Reshaping a nanobody against a Cytobacillus FeS cluster biogenesis protein

The target is an FeS cluster biogenesis domain-containing protein from Cytobacillus.

Target sequence: MSVMFTFTSEAIEAIQSFQKDETTPSYVRYRIANVCCNQMQYDLAMTASAMPQEKIINFNGVDVLYHPADLKYLEGTEIDYKDDGFFIRSPHPLVATF

Starting nanobody, numbered sequentially along the chain: QVQLVESGGGLVQAGGSLRLSCAASGSSISNYDMGWYRQAPGKQRELVAVISRSGRILYADSVEGRSTISSDNAKNTVYLQLSSLKPEDTAVYYCNAERNEGRSLARLTAYWGQGTQVTVSS

In silico complex, binder last:
């Protein structure tokens, strides 16, 4: 069974709050922005439309898009919301806290 | 760009101790959350320990009580002290530097070292 990426309840609640405004884009896109040399960049952004080949995961009414080719890098990561900001935590065991 | 070079791995008897070092260049380690991960053959990479920019420390359950992460900003180096080593600790140990940045929602930039082998014999 694959371990997917996760969103904390705080992160979901924050996105739901933004989406109460009808002008807010309908999707969250979670992607690998760069993999080069020894660097890896993860990106989380709001977007209005899905791209071809993207898949959707629904977290309590929040639709999250990802590309299957990225999944091996996204697995095990956690998105959290704290101090008025979103954070991406790199892969951990199933328990992740800071 | 940050370069990370691990050292201090090697062959050690079960019950022994080892100190791993991660020398950073290109930027100060004080700008990053610094971490150690490990990967045994055929297994996924797993967290060992992290020390945040603010000095908060987290250990994986599997090494808590047997490991200590520390940093020396003057030498731009992060250390992982492992003790009471077991054959199950055999793995390649990787140093990691991470920074979260606010953009549309979030961006995480991560740098990795090339790894140092730790082999624990019984």

All structures and changes in binding described here are computed predictions, and none has been checked by measurement.

The first round puts isoleucine in place of Leu108, in the nanobody's CDR3 loop. The leucine rests against target Tyr42 and Ile88, and its backbone hydrogen-bonds to that of Tyr42. The prediction is about level, so the starting design remains the parent, the best design so far. Isoleucine keeps the backbone bond, but the pose shifts and its side chain meets target Phe86, Phe87 and Ile88. Elsewhere, nanobody Arg56 gains a salt bridge to target Asp83, while nanobody Asn100 loses its hold on target Phe87 and Ile88. The gains and losses seem to cancel.

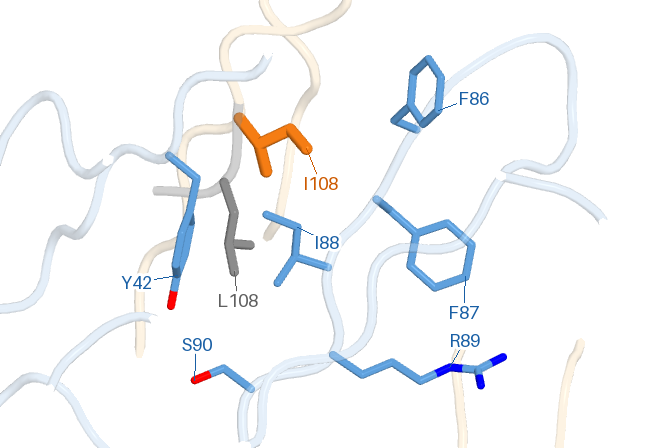
Isoleucine (orange) in place of Leu108 (gray), with target residues including Tyr42, Phe86, Phe87 and Ile88 in blue. The close-ups each come from a single predicted structure, whose polar contacts are dashed; the text counts only contacts that most of the models share.

Next comes phenylalanine in place of the same Leu108, the side chain lying against target Tyr42 and Ile88. This design comes out behind in the prediction. It has no reliable pose from which to read contacts, but a rigid aromatic ring may fit this hydrophobic spot less well than a smaller aliphatic group.

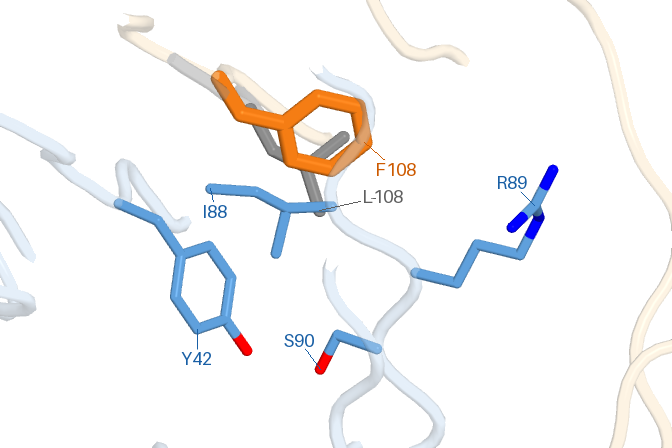
Phenylalanine in place of Leu108, near target Tyr42 and Ile88.

Tryptophan in place of Asn100 changes a CDR3 residue that lies against target Phe87 and hydrogen-bonds to the backbone of target Ile88. The result is a large predicted loss, with no dependable placement of the nanobody. The double ring is probably too bulky to sit where a compact polar group reaches the target's backbone.

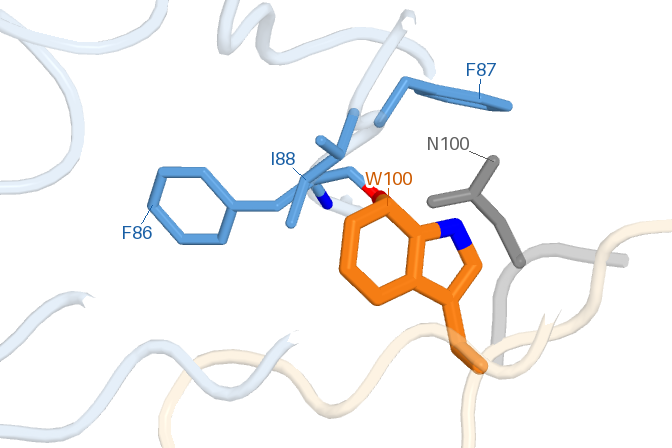
Tryptophan in place of Asn100, beside target Phe86, Phe87 and Ile88.

Three CDR3 substitutions then arrive together: isoleucine in place of Asn100, leucine in place of Ala106 and histidine in place of Arg107. Asn100 supplies the bond to target Ile88. Ala106 pairs backbones with target Leu44 and touches target Phe86 and Ile88, while Arg107 forms a salt bridge with target Asp43, close to the like charge of target Arg31. The trio falls far behind in the prediction, and its pose is uncertain. A lost hydrogen bond, crowding at 106 and a lost salt bridge could each contribute.

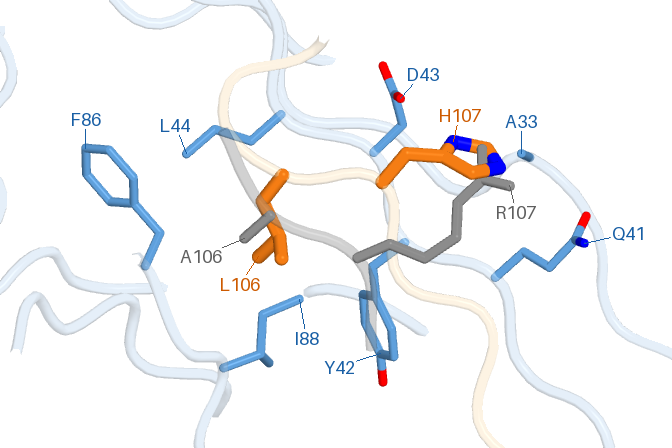
Leucine in place of Ala106 and histidine in place of Arg107, near target Asp43, Leu44, Phe86 and Ile88.

Another round tries asparagine in place of Leu108, the neighbor of target Tyr42 and Ile88. The predicted loss is large, and no trustworthy pose emerges. Asparagine is close to leucine in size but polar, so the site likely needs hydrophobic character. With isoleucine tolerated and phenylalanine unfavorable, a medium aliphatic side chain looks the best match.

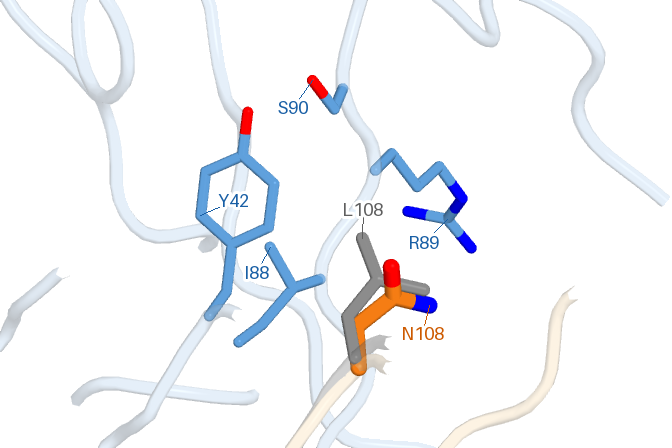
Asparagine in place of Leu108, near target Tyr42 and Ile88.

The next design has glutamate in place of Arg56 in CDR2, with aspartate in place of Glu98 and serine in place of Asn100 in CDR3. In the parent, Arg56 has no consistent target contact, Glu98 only grazes target Ser90, and Asn100 engages target Phe87 and Ile88. This combination comes out far behind in the prediction, without a settled pose. Serine may be too short to keep the asparagine's hydrogen bond, though its effect cannot be separated from the other two.

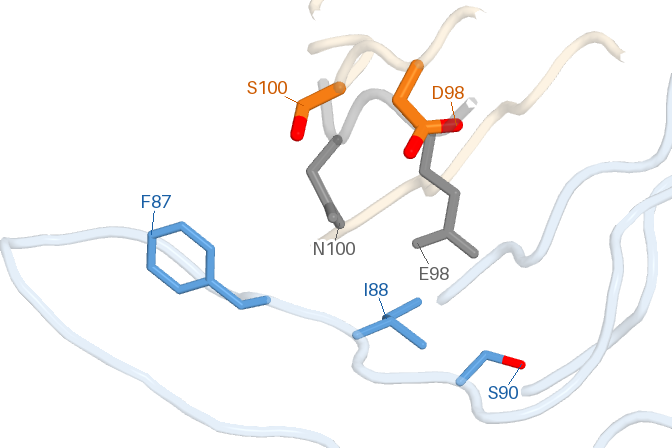
Serine in place of Asn100 and aspartate in place of Glu98, near target Phe87, Ile88 and Ser90.

Asparagine in place of Leu58 in CDR2 is tried alongside threonine in place of Ser104 and asparagine in place of Arg107 in CDR3. Leu58 makes no lasting contact, Ser104 touches target Ala45, and Arg107 pairs with target Asp43. A predicted loss follows, and the arrangement of the complex is unclear. Giving up the salt bridge is a plausible cost, but any of the three could be responsible.

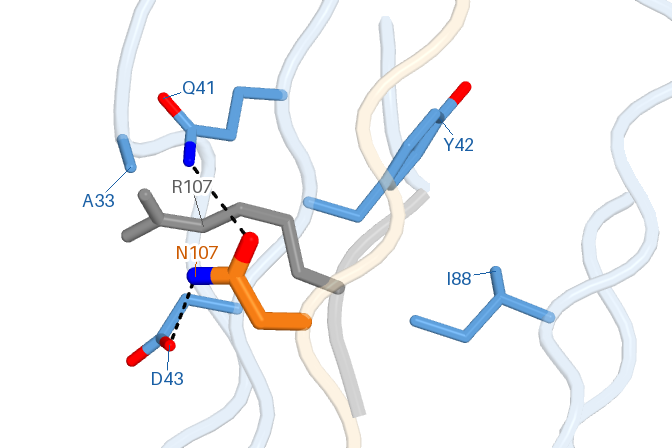
Asparagine in place of Arg107, near target Gln41, Tyr42 and Asp43.

Glutamate in place of Arg56 returns, now with phenylalanine in place of Leu105 and valine in place of Thr109 in CDR3. Arg56 has no regular partner, but Leu105 nestles among target Leu44, Ala45, Met46 and Phe86, with a backbone bond to Leu44. Thr109 touches target Gln39 and Gln41 and hydrogen-bonds to the latter. The design lands far behind in the prediction and cannot be placed with confidence. The ring may crowd the leucine's site, and valine lacks threonine's hydroxyl, though neither explanation is tested alone.

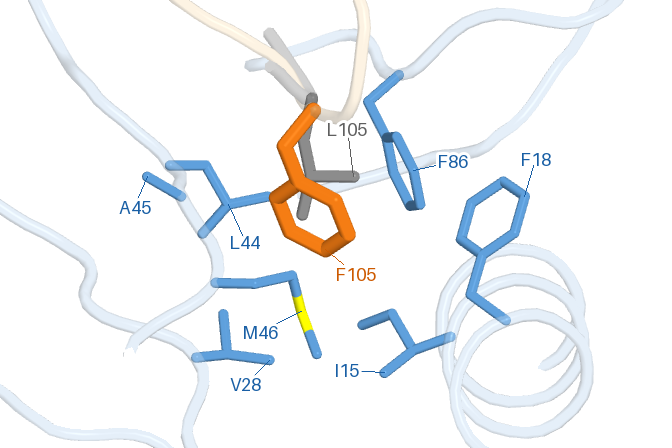
Phenylalanine in place of Leu105, among target Phe18, Leu44, Ala45, Met46 and Phe86.

Glutamate in place of Ser104 alters the CDR3 residue that touches target Ala45. It comes out ahead in the prediction, and this design becomes the parent. The glutamate also lies against Ala45 and forms no new salt bridge or hydrogen bond, so the contacts leave the gain unexplained.

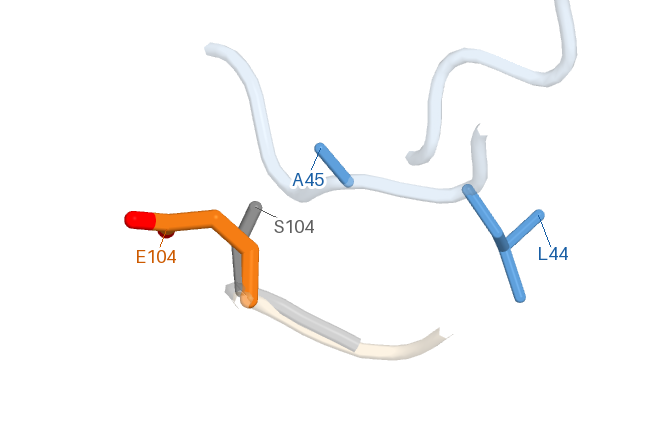
Glutamate in place of Ser104, beside target Leu44 and Ala45.

On this parent, histidine in place of Asn100 revisits the contact with target Phe87 and the backbone of target Ile88. The prediction is essentially unchanged, and the parent stays. Histidine reproduces both interactions, which suggests that a modest ring with hydrogen-bonding nitrogens can do the amide's job where the larger tryptophan cannot.

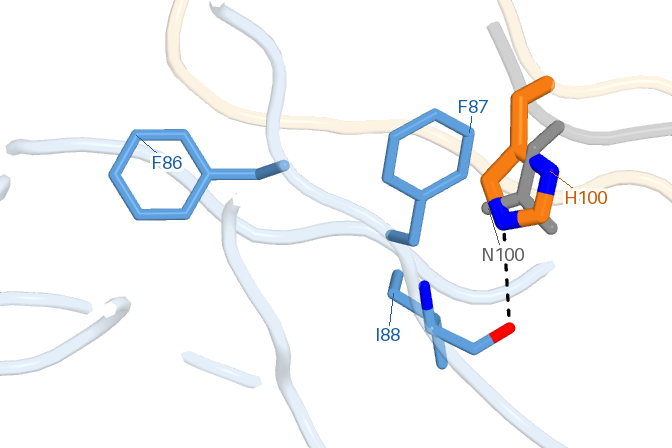
Histidine in place of Asn100, beside target Phe86, Phe87 and Ile88.

With lysine in place of Leu105, the substitution falls on a side chain that now touches target Phe18 as well as Leu44, Ala45, Met46 and Phe86. A large predicted loss results, and the pose becomes unreliable. Those neighbors are all nonpolar, so the likely problem is burying a charge with nothing to balance it.

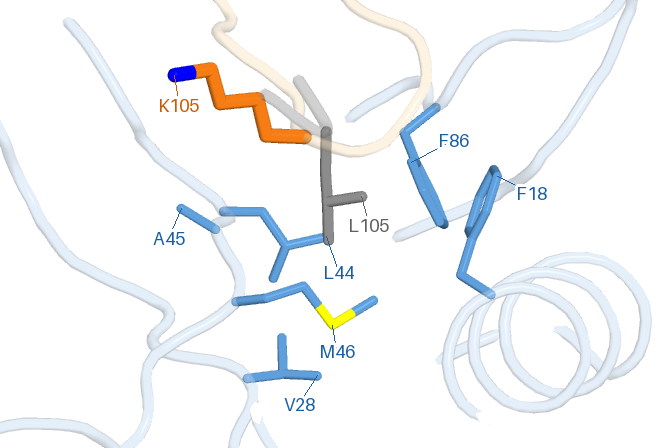
Lysine in place of Leu105, among target Phe18, Leu44, Met46 and Phe86.

Arginine in place of Tyr111, at the end of CDR3, replaces a ring that leans on target Asn38 and Gln39, along with a residue that hydrogen-bonds to Gln39. The variant trails far behind in the prediction and yields no convincing pose. Arginine can donate hydrogen bonds too, but its flexible, charged chain may be a poor substitute for a flat aromatic surface against these amides.

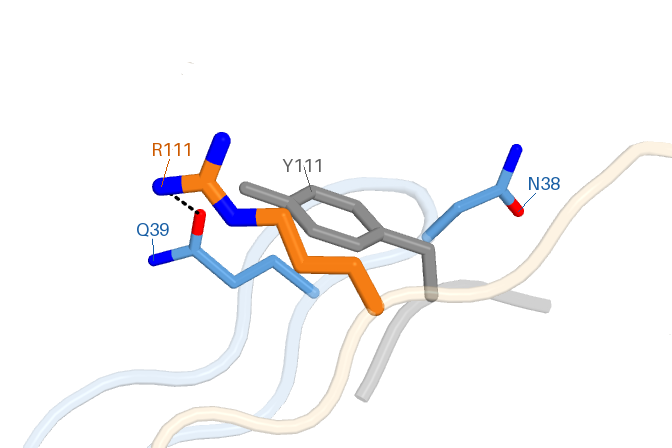
Arginine in place of Tyr111, beside target Asn38 and Gln39.

Phenylalanine in place of Thr109 changes the residue that touches target Gln39 and Gln41 and bonds to Gln41. Here the predicted loss is large, with the nanobody's position left in doubt. The ring adds bulk and removes the hydroxyl, and both changes probably suit two polar glutamines badly.

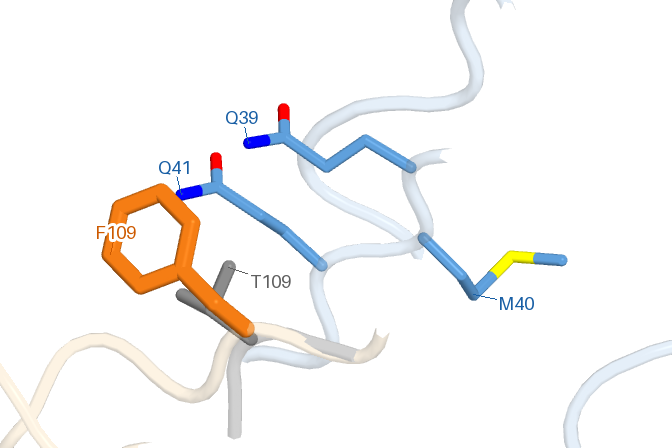
Phenylalanine in place of Thr109, overlaid on the parent's pose beside target Gln39, Met40 and Gln41.

The following round combines glycine in place of Ser52 in CDR2, threonine in place of Arg107 and leucine in place of Thr109. Ser52 touches target Phe98, Arg107 holds the salt bridge to target Asp43, and Thr109 bonds to target Gln41. Together they come out behind in the prediction. Gly52 has no stable contact, and Thr107 touches target Gln41 and offers Asp43 a hydrogen bond instead of a salt bridge. Leu109 touches Gln41 without bonding to it, and nanobody Tyr111 loses its bond to target Gln39. The thinner polar network may explain the loss, though no single substitution can be blamed.

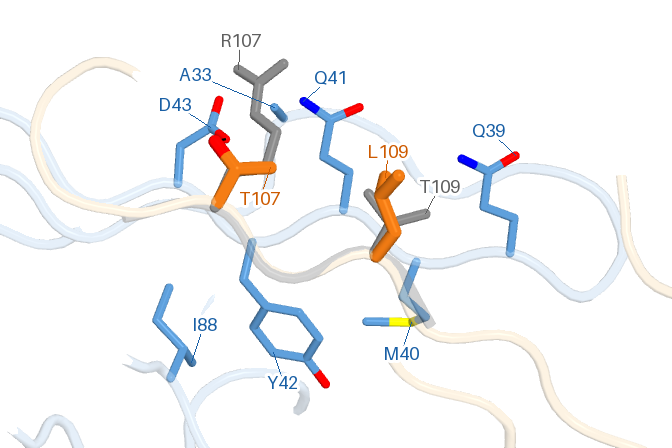
Threonine in place of Arg107 and leucine in place of Thr109, near target Gln39, Gln41 and Asp43.

Arginine in place of Ser54 in CDR2 joins histidine in place of Asn100 and threonine in place of Ala106. Ser54 has no steady partner, Asn100 engages target Phe87 and Ile88, and Ala106 sits against target Phe86 and Ile88 while pairing backbones with target Leu44. The set brings a predicted gain, and all three pass into the new parent. Arg54 still finds no partner, and His100 keeps the asparagine's contacts. Thr106 keeps the alanine's and adds a hydrogen bond to the backbone of target Phe86. Since histidine alone was neutral, that bond is an appealing explanation, but threonine's effect is not isolated.

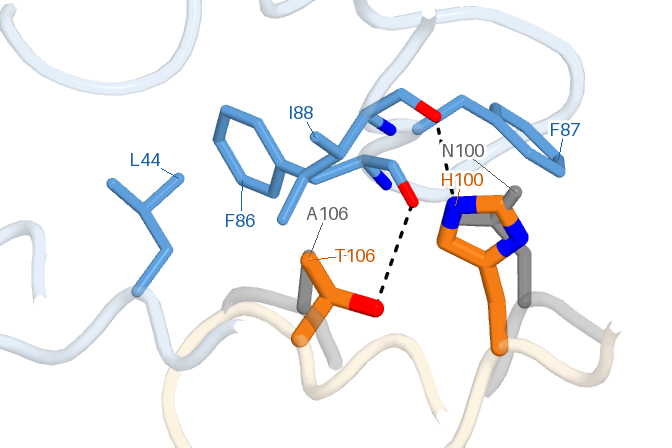
Threonine in place of Ala106 and histidine in place of Asn100, near target Leu44, Phe86, Phe87 and Ile88.

Isoleucine in place of Ala110 enlarges a CDR3 residue whose only contact is a backbone hydrogen bond with target Met40. The design comes out ahead in the prediction and becomes the parent. Isoleucine keeps that bond and reaches target Tyr42, probably covering hydrophobic surface that alanine is too short to touch. Its branched shape also suits an extended, strand-like backbone.

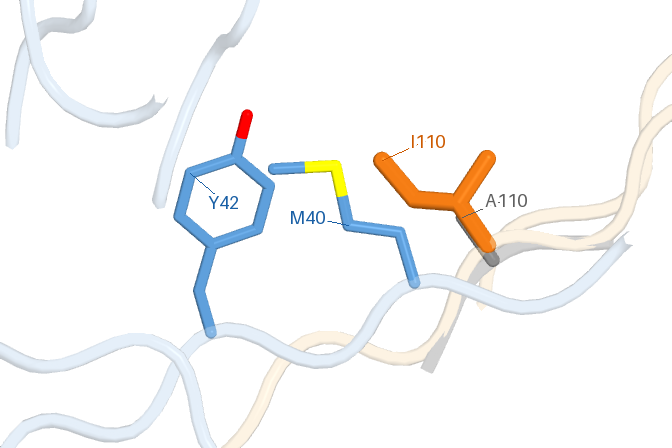
Isoleucine in place of Ala110, beside target Met40 and Tyr42.

That design is the best overall, far ahead of the start in the prediction and with a confidently modelled interface. It carries Arg54, His100, Glu104, Thr106 and Ile110. In its model, Glu104 rests on target Met46, and the bond from Thr106 to target Phe86 no longer appears, which adds doubt to that explanation.

Final nanobody: QVQLVESGGGLVQAGGSLRLSCAASGSSISNYDMGWYRQAPGKQRELVAVISRRGRILYADSVEGRSTISSDNAKNTVYLQLSSLKPEDTAVYYCNAERHEGRELTRLTIYWGQGTQVTVSS

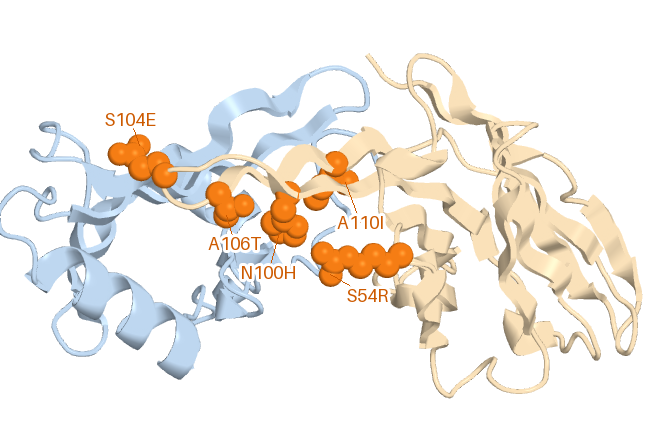
The whole final complex, with the target in pale blue, the nanobody in pale orange and the side chains that differ from the start as orange spheres.

The predictions favor a CDR3 that runs along the target like an added strand, with nanobody positions 106, 108 and 110 pairing backbones with target Leu44, Tyr42 and Met40, and framework Trp112 continuing to target Asn38. On the hydrophobic side, they favor leucine at 105, leucine or isoleucine at 108, and isoleucine at 110 to reach target Tyr42. Alanine or threonine fits at 106.

At the polar contacts, the preferred nanobody residues are asparagine or histidine at 100 for the backbone of target Ile88, threonine at 109 for target Gln41, and tyrosine at 111 for target Gln39. Arg107 looks worth keeping for target Asp43, although it was only replaced in combinations, and glutamate at 104 helps for unclear reasons. The predictions argue against lysine at 105, asparagine at 108, arginine at 111, and bulky aromatic rings at 100, 108 or 109.